Mutating a nanobody against the toxin RelE

The target is the addiction module toxin RelE from Gammaproteobacteria, possibly a single domain of it: MRVISKKPIREFWERHPEGRPVLEEWFRKVSRLAAVSFPELRQVFRSADYVDGYTLFDVGGNKYRIATVIHYDRQRLYVREVMTHAEYDRNAWRRK

The starting binder is a nanobody, with residues numbered sequentially along the chain: QVQLQESGGGLVQAGGSLRLSCAASGSGLNIADMGWYRQAPGKQRELVAVIDDEGTKYADSVKGRFTISRDNAKNTVYLQMDSLRPEDTAVYYCNALLRENLLRDYWGQGTQVTVSS

Computed backbone of the complex, before any changes:
């Protein structure tokens, strides 16, 4: 799938440099993935959740969360927000 | 609300060219992507092309013949269709995705493209 875009991921690891290796690995895995449904995606990302149309990823042993919208018909993953676990628990990303 | 207005459809002979346009209008537009889908009679709607900040994607059946482009200042997407074939005959729909609601696609009314042999 194509990730739209890498910019919020890069901006996040610039603020959190310790997270760069795991976020780069997540980006690589998602970019190679050709899943056509959430069940197929969850076979690769076992901890992924589906909430109100959003696909949520745990990255780096639950240190980071990535909130996305996936349009399987166009094979596009849209990054809504990249967060620490603490930021995710505050639900700021859902208010948008 | 977003309104999408397509234009440029019509009748053309095989080997010919058409250029489709789609203008997005509405208040507070923040477009994540725009694209073109098509539906032939009795078939499912299929992706033709999509354009976003990271690039383009084409259906395999149109690669090398169709080109998607956009004018961000006008919120307009174009589809240049070259070397048209009878199997390209369909209703072509403009599609847009807005950044504030990535869960909802917006669709145009469609424009007919008919390619005669």

All structures and binding effects here are computational predictions rather than laboratory measurements.

Step 1. The starting design is the reference, and the p.Thr56Val variant seemingly has about the same predicted affinity. Thr56, in the binder's CDR2, only grazes the target's Arg2 and Arg76, and valine grazes just Arg76. The two side chains are similar in shape, so the threonine hydroxyl probably contributes little. Thr56 stays.

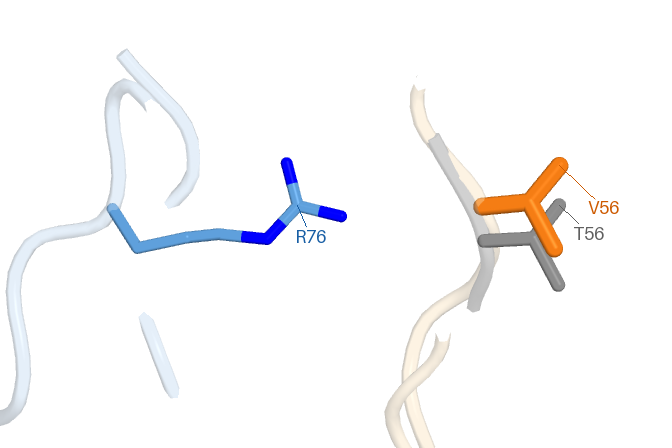
p.Thr56Val, with the old side chain in gray, the new one in orange and the target's Arg76 in blue. Only one of the repeated predictions is pictured each time, with dashes for its possible hydrogen bonds; the text goes by what most predictions agree on, which may be fewer bonds.

Step 2. What p.Asp33Tyr does to predicted binding is weaken it. Asp33, in CDR1, forms a salt bridge with the target's Arg74, and both hydrogen-bonds to and packs against its Tyr78. The variant cannot be placed reliably on the target, but tyrosine is bulky and uncharged, so it could not keep that salt bridge. The reference is unchanged.

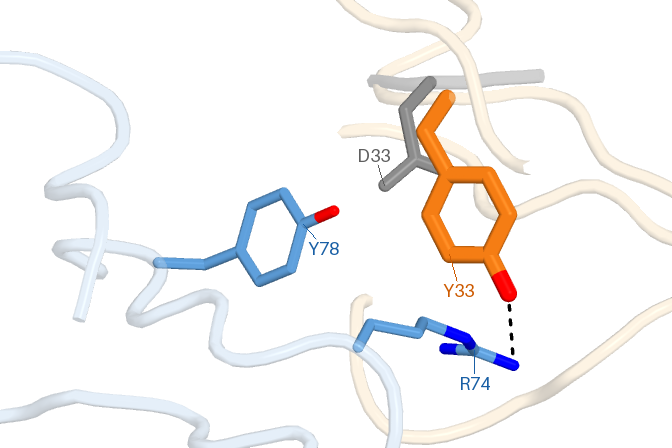
p.Asp33Tyr beside the target's Arg74 and Tyr78.

Step 3. Computed against the reference, p.Asp33Asn is strongly negative for binding. Again no trustworthy complex emerges. Asparagine is nearly the size of aspartate and can still hydrogen-bond, but it has no charge to offer the target's Arg74. This suggests that the negative charge itself matters, and Asp33 is kept.

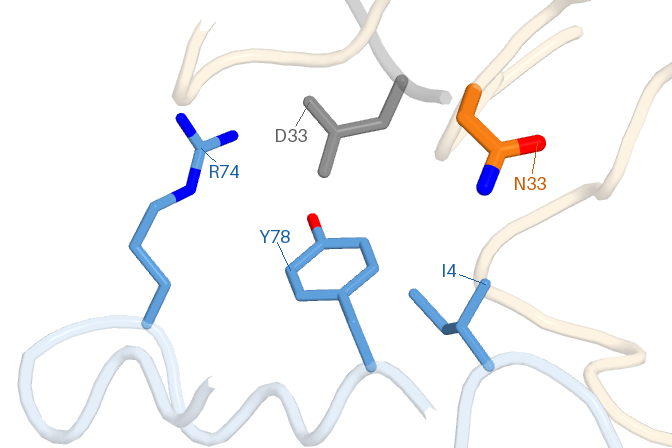
p.Asp33Asn with the target's Ile4, Arg74 and Tyr78.

Step 4. For p.Glu54Ile, the predicted binding verdict is unfavorable. Glu54, in CDR2, lies against the target's Arg2, Ile4 and Ser5, with a backbone hydrogen bond to Arg2. How the variant sits is uncertain. A branched hydrocarbon is plausibly a poorer neighbor for that arginine than a long, flexible acid. Glu54 remains.

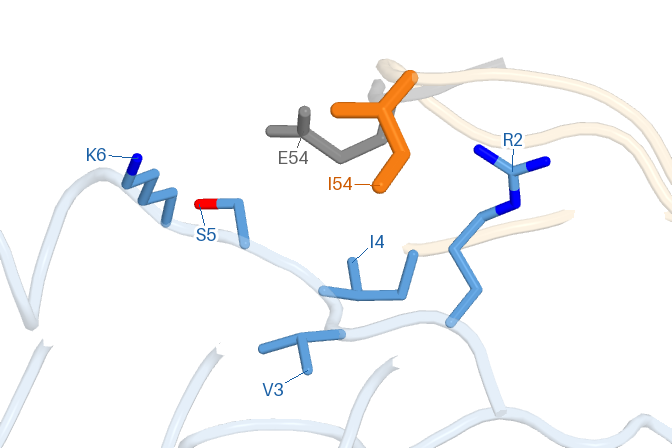
p.Glu54Ile alongside target residues Arg2 through Lys6.

Step 5. The p.Asp52Leu variant appears to have lower predicted affinity than the reference. The binder's Asp52, also in CDR2, packs against the target's Ile4 and forms a salt bridge with its Arg76. With no dependable model of the variant complex, we can only infer that any nonpolar contact leucine offers fails to repay the lost charge pair. The mutation is dropped.

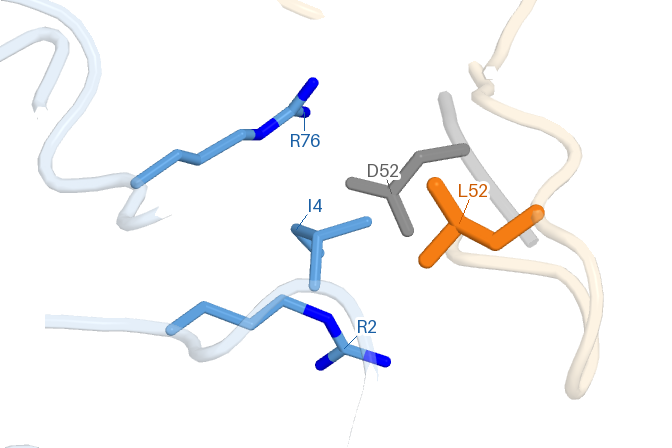
p.Asp52Leu among the target's Arg2, Ile4 and Arg76.

Step 6. The predicted effect of p.Leu97Ile is to strengthen binding. In CDR3, Leu97 packs against the target's His71 and Tyr78, whereas isoleucine keeps only Tyr78. The surroundings shift too. The binder's Asp33 trades the target's Arg74 for Arg76 as its salt-bridge partner, binder Val50 meets Arg76, and binder Asp52 gains a salt bridge to target Arg2. In the framework, Tyr37 loses its hydrogen bond to target Asp73, and Leu47 leaves Arg74. Branching closer to the backbone may let the interface settle differently, though no single contact explains the gain. This variant becomes the reference.

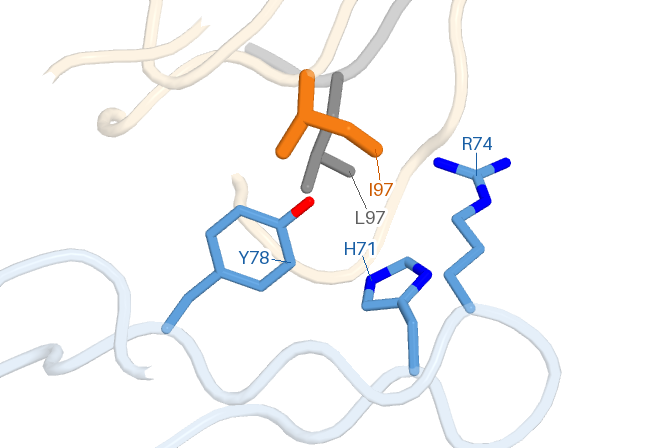
p.Leu97Ile with the target's His71, Arg74 and Tyr78.

Step 7. The computed outcome of p.Asp33Trp, against the new reference, is sharply negative for binding. Asp33 now pairs with the target's Arg76 while still engaging its Tyr78, and the tryptophan variant yields no credible complex. Tyrosine, asparagine and tryptophan differ widely in size but all lack charge, the likeliest common cause of their losses. Asp33 is retained.

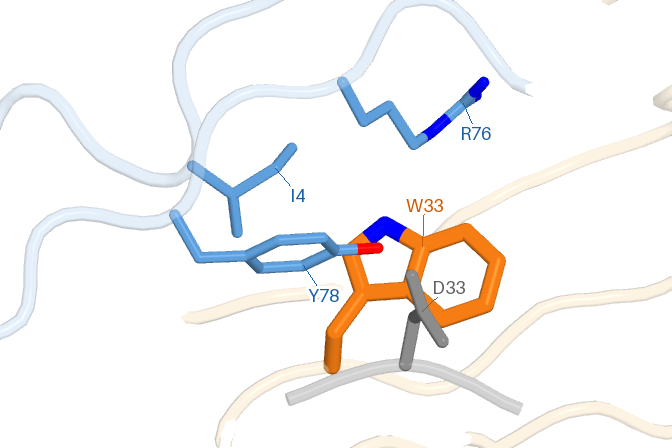
p.Asp33Trp near the target's Ile4, Arg76 and Tyr78.

Step 8. Looking at p.Leu102Phe, the predicted verdict on binding is favorable. Leu102, in CDR3, rests on the target's Val69, Tyr78 and Arg80, with a backbone hydrogen bond to its His71. Phenylalanine keeps all of this except the Arg80 contact. Elsewhere, the binder's Asp33 and Leu47 return to target Arg74 and its Tyr37 to target Asp73, while binder Glu54 leaves target Ser5. A broad aromatic ring may cover this largely nonpolar strand surface better than leucine does. Phe102 joins Ile97 in the reference.

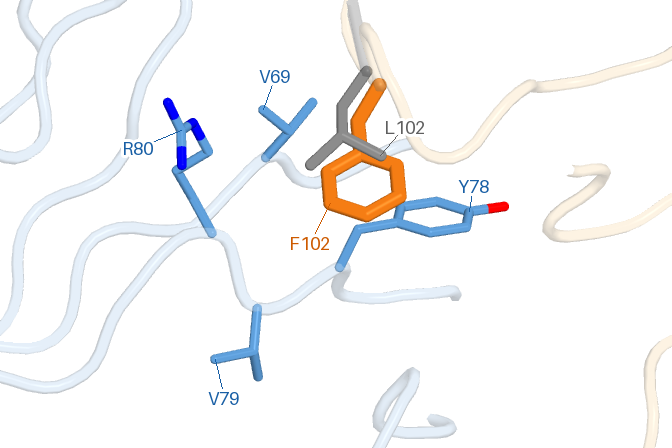
p.Leu102Phe against the target's Val69, Tyr78, Val79 and Arg80.

Step 9. The p.Ile97Gln variant's predicted affinity is far below that of the reference. By now Ile97 nestles among the target's His71, Arg74 and Tyr78, and with glutamine the binding arrangement is left unresolved. Burying a polar amide is costly unless it finds hydrogen-bond partners, so this spot probably needs a nonpolar side chain. Ile97 stays.

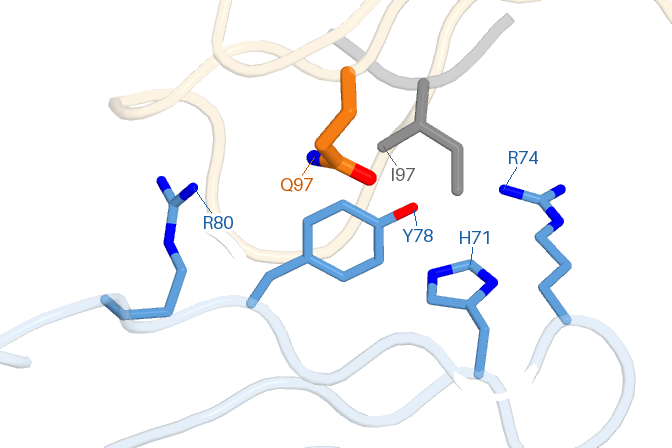
p.Ile97Gln with the target's His71, Arg74, Tyr78 and Arg80.

Step 10. What p.Asp105Leu does to modelled binding is strengthen it. This CDR3 position gives up a salt bridge with the target's Arg74 and packs against its His71 instead. In CDR2, Glu54 gains packing on target Arg2, and Gly55 gains a backbone hydrogen bond to target Arg76. Arg74 has other polar partners on the binder, so the lost salt bridge may have been worth less than nonpolar contact with the histidine ring. Leu105 is carried forward in the reference.

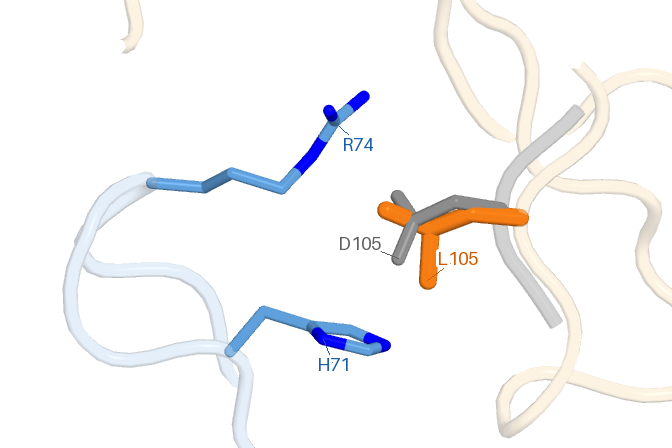
p.Asp105Leu beside the target's His71 and Arg74.

Step 11. Computed against this reference, p.Glu54Ser is negative for binding. Glu54 now both packs against the target's Arg2 and forms a salt bridge with it, whereas the short, neutral serine manages only a hydrogen bond. Together with the isoleucine result, this suggests that the position benefits from glutamate's reach and charge. Glu54 is kept.

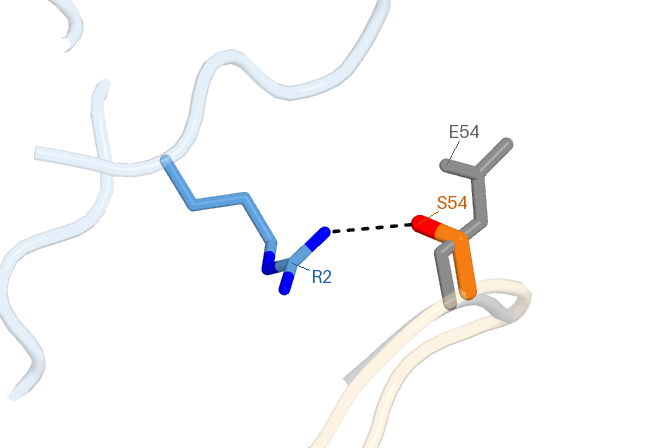
p.Glu54Ser next to the target's Arg2.

Step 12. For the reversion p.Phe102Leu, the predicted binding verdict is strongly unfavorable. In the current reference, Phe102 spans the target's Val69, Tyr78, Val79 and Arg80. Leucine keeps the backbone hydrogen bond to target His71 and most of the packing, but misses Val79. That change alone seems small for so large a drop, yet the direction agrees with step 8 and supports a role for the ring's broad face. Phe102 remains.

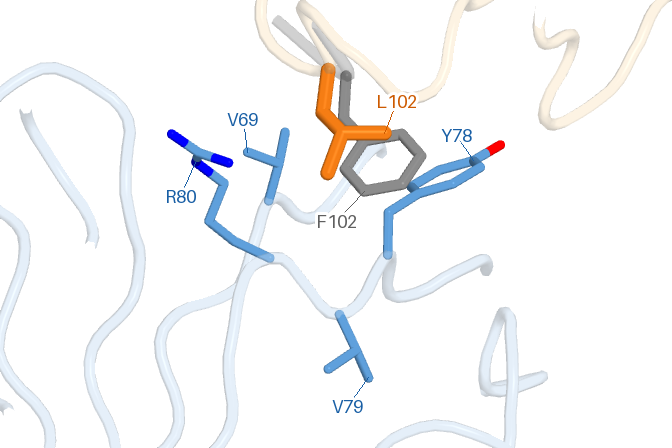
p.Phe102Leu over the target's Val69, Tyr78, Val79 and Arg80.

Step 13. With p.Phe102Gly, predicted affinity is much lower than the reference's. Glycine merely brushes the target's Tyr54, Val69 and Arg80, and the backbone hydrogen bond to its His71 disappears. The binder's Leu103 moves off target Gly53 and Tyr54 onto Tyr78 and Arg80, where the ring used to lie. Removing the side chain probably both empties the patch and loosens the loop. The reference stands.

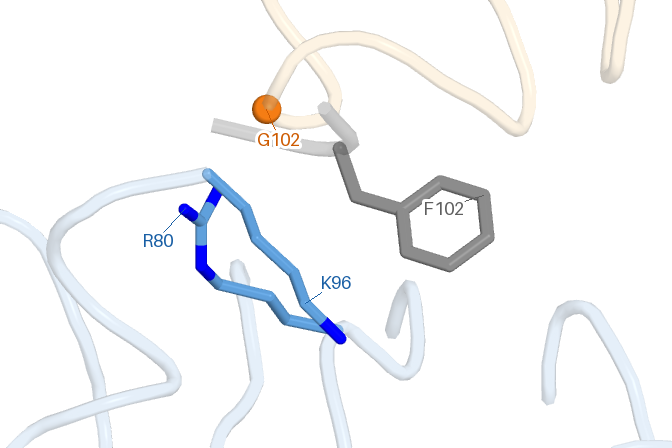
p.Phe102Gly with the target's Arg80 and Lys96, the old binder laid onto the new pose.

Step 14. The predicted effect of p.Asn95Lys is to weaken binding greatly. Asn95, at the base of CDR3, hydrogen-bonds to the target's Arg74. The variant has no convincing placement, but lysine would bring a longer, positively charged side chain up to a positive arginine. Repulsion and crowding are both plausible, and Asn95 is retained.

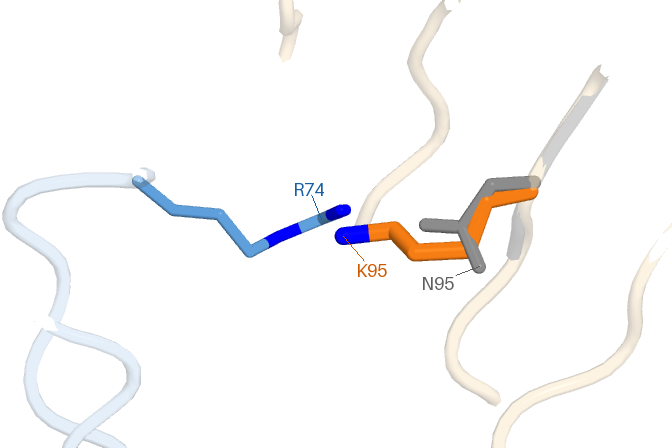
p.Asn95Lys near the target's Arg74, the variant laid onto the earlier design's pose.

Step 15. The computed outcome of p.Leu103Ile is negative for binding relative to the reference. Both side chains at this CDR3 position pack against the target's Gly53, Tyr54 and Val69, so the contacts do not explain the loss. The same swap helped at position 97, a reminder that the choice between isomers depends on the site. Leu103 stays.

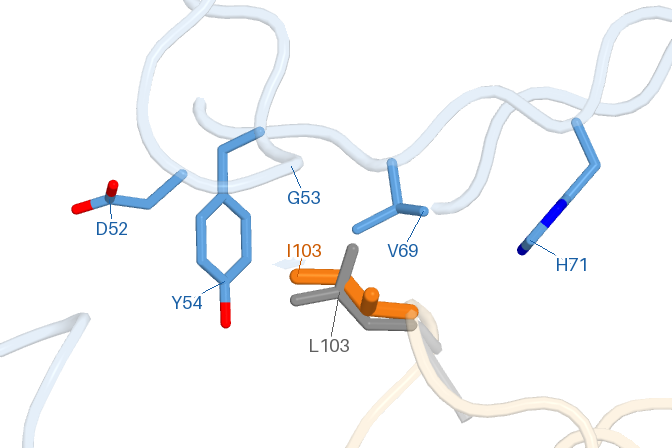
p.Leu103Ile with the target's Asp52, Gly53, Tyr54, Val69 and His71.

Step 16. Looking at p.Ile97Val, the predicted binding verdict is roughly neutral. The shorter valine keeps the target's Tyr78 but no longer reaches its His71 or Arg74. Isoleucine and valine are both nonpolar and branched at the beta carbon, unlike leucine or glutamine, so that shape may matter more than reach. With no clear gain, the reference keeps Ile97.

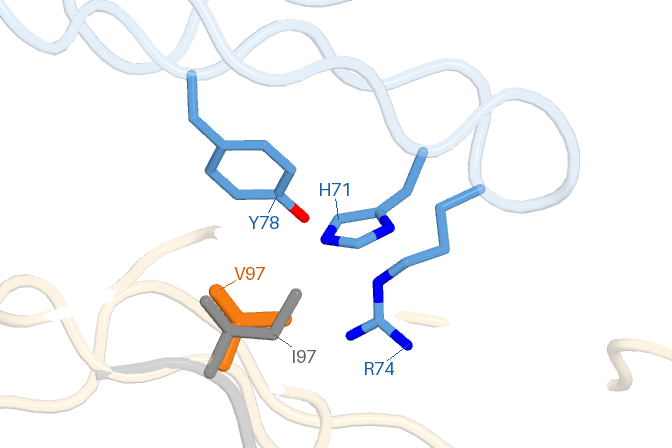
p.Ile97Val among the target's His71, Arg74 and Tyr78.

Step 17. The p.Ala32Tyr variant has far lower predicted affinity than the reference. Ala32, in CDR1, packs against the target's Tyr78. Tyrosine keeps that contact and adds the target's Ile4, but the binder's Asp52 and Glu54 both lose their packing on target Arg2. The large ring may wedge CDR2 away from the target, costing more than it adds. Ala32 is kept.

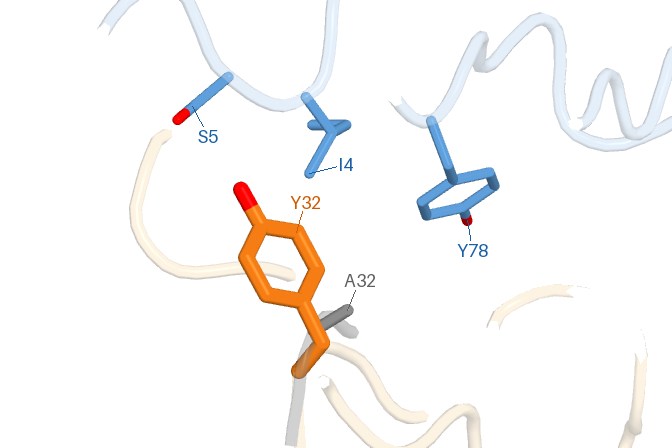
p.Ala32Tyr beside the target's Ile4, Ser5 and Tyr78.

The best design overall is the reference from step 10, carrying p.Leu97Ile, p.Leu102Phe and p.Asp105Leu. It is predicted to bind far better than the starting nanobody, and its interface is modelled with confidence.

Its sequence is: QVQLQESGGGLVQAGGSLRLSCAASGSGLNIADMGWYRQAPGKQRELVAVIDDEGTKYADSVKGRFTISRDNAKNTVYLQMDSLRPEDTAVYYCNAILRENFLRLYWGQGTQVTVSS

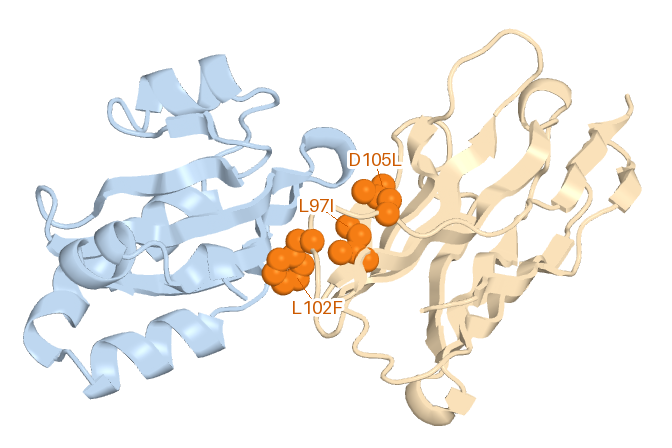
The whole final complex, with the target in pale blue, the binder in pale orange and the side chains that differ from the start as orange spheres.

The predictions favor a binder that meets this target's arginines with acidic and polar side chains. On the binder, Asp33 pairs with target Arg74 and Arg76, Asp52 with Arg2 and Arg76, and Glu54 with Arg2. Asn95 and the untested framework residue Tyr37 add hydrogen bonds to Arg74.

For the strand surface around the target's Val69, His71 and Tyr78, the predictions favor well-fitted nonpolar side chains in CDR3. That means isoleucine or valine at binder position 97, phenylalanine at 102, leucine rather than isoleucine at 103, and leucine at 105, even at the price of a salt bridge. Position 32 appears to need a small residue, while peripheral position 56 accepts threonine or valine.

The changes to avoid, on these predictions, are removing the binder's negative charge at 33, 52 or 54, placing a positive charge at 95, putting a polar side chain at 97, shrinking the side chain at 102 and adding bulk at 32.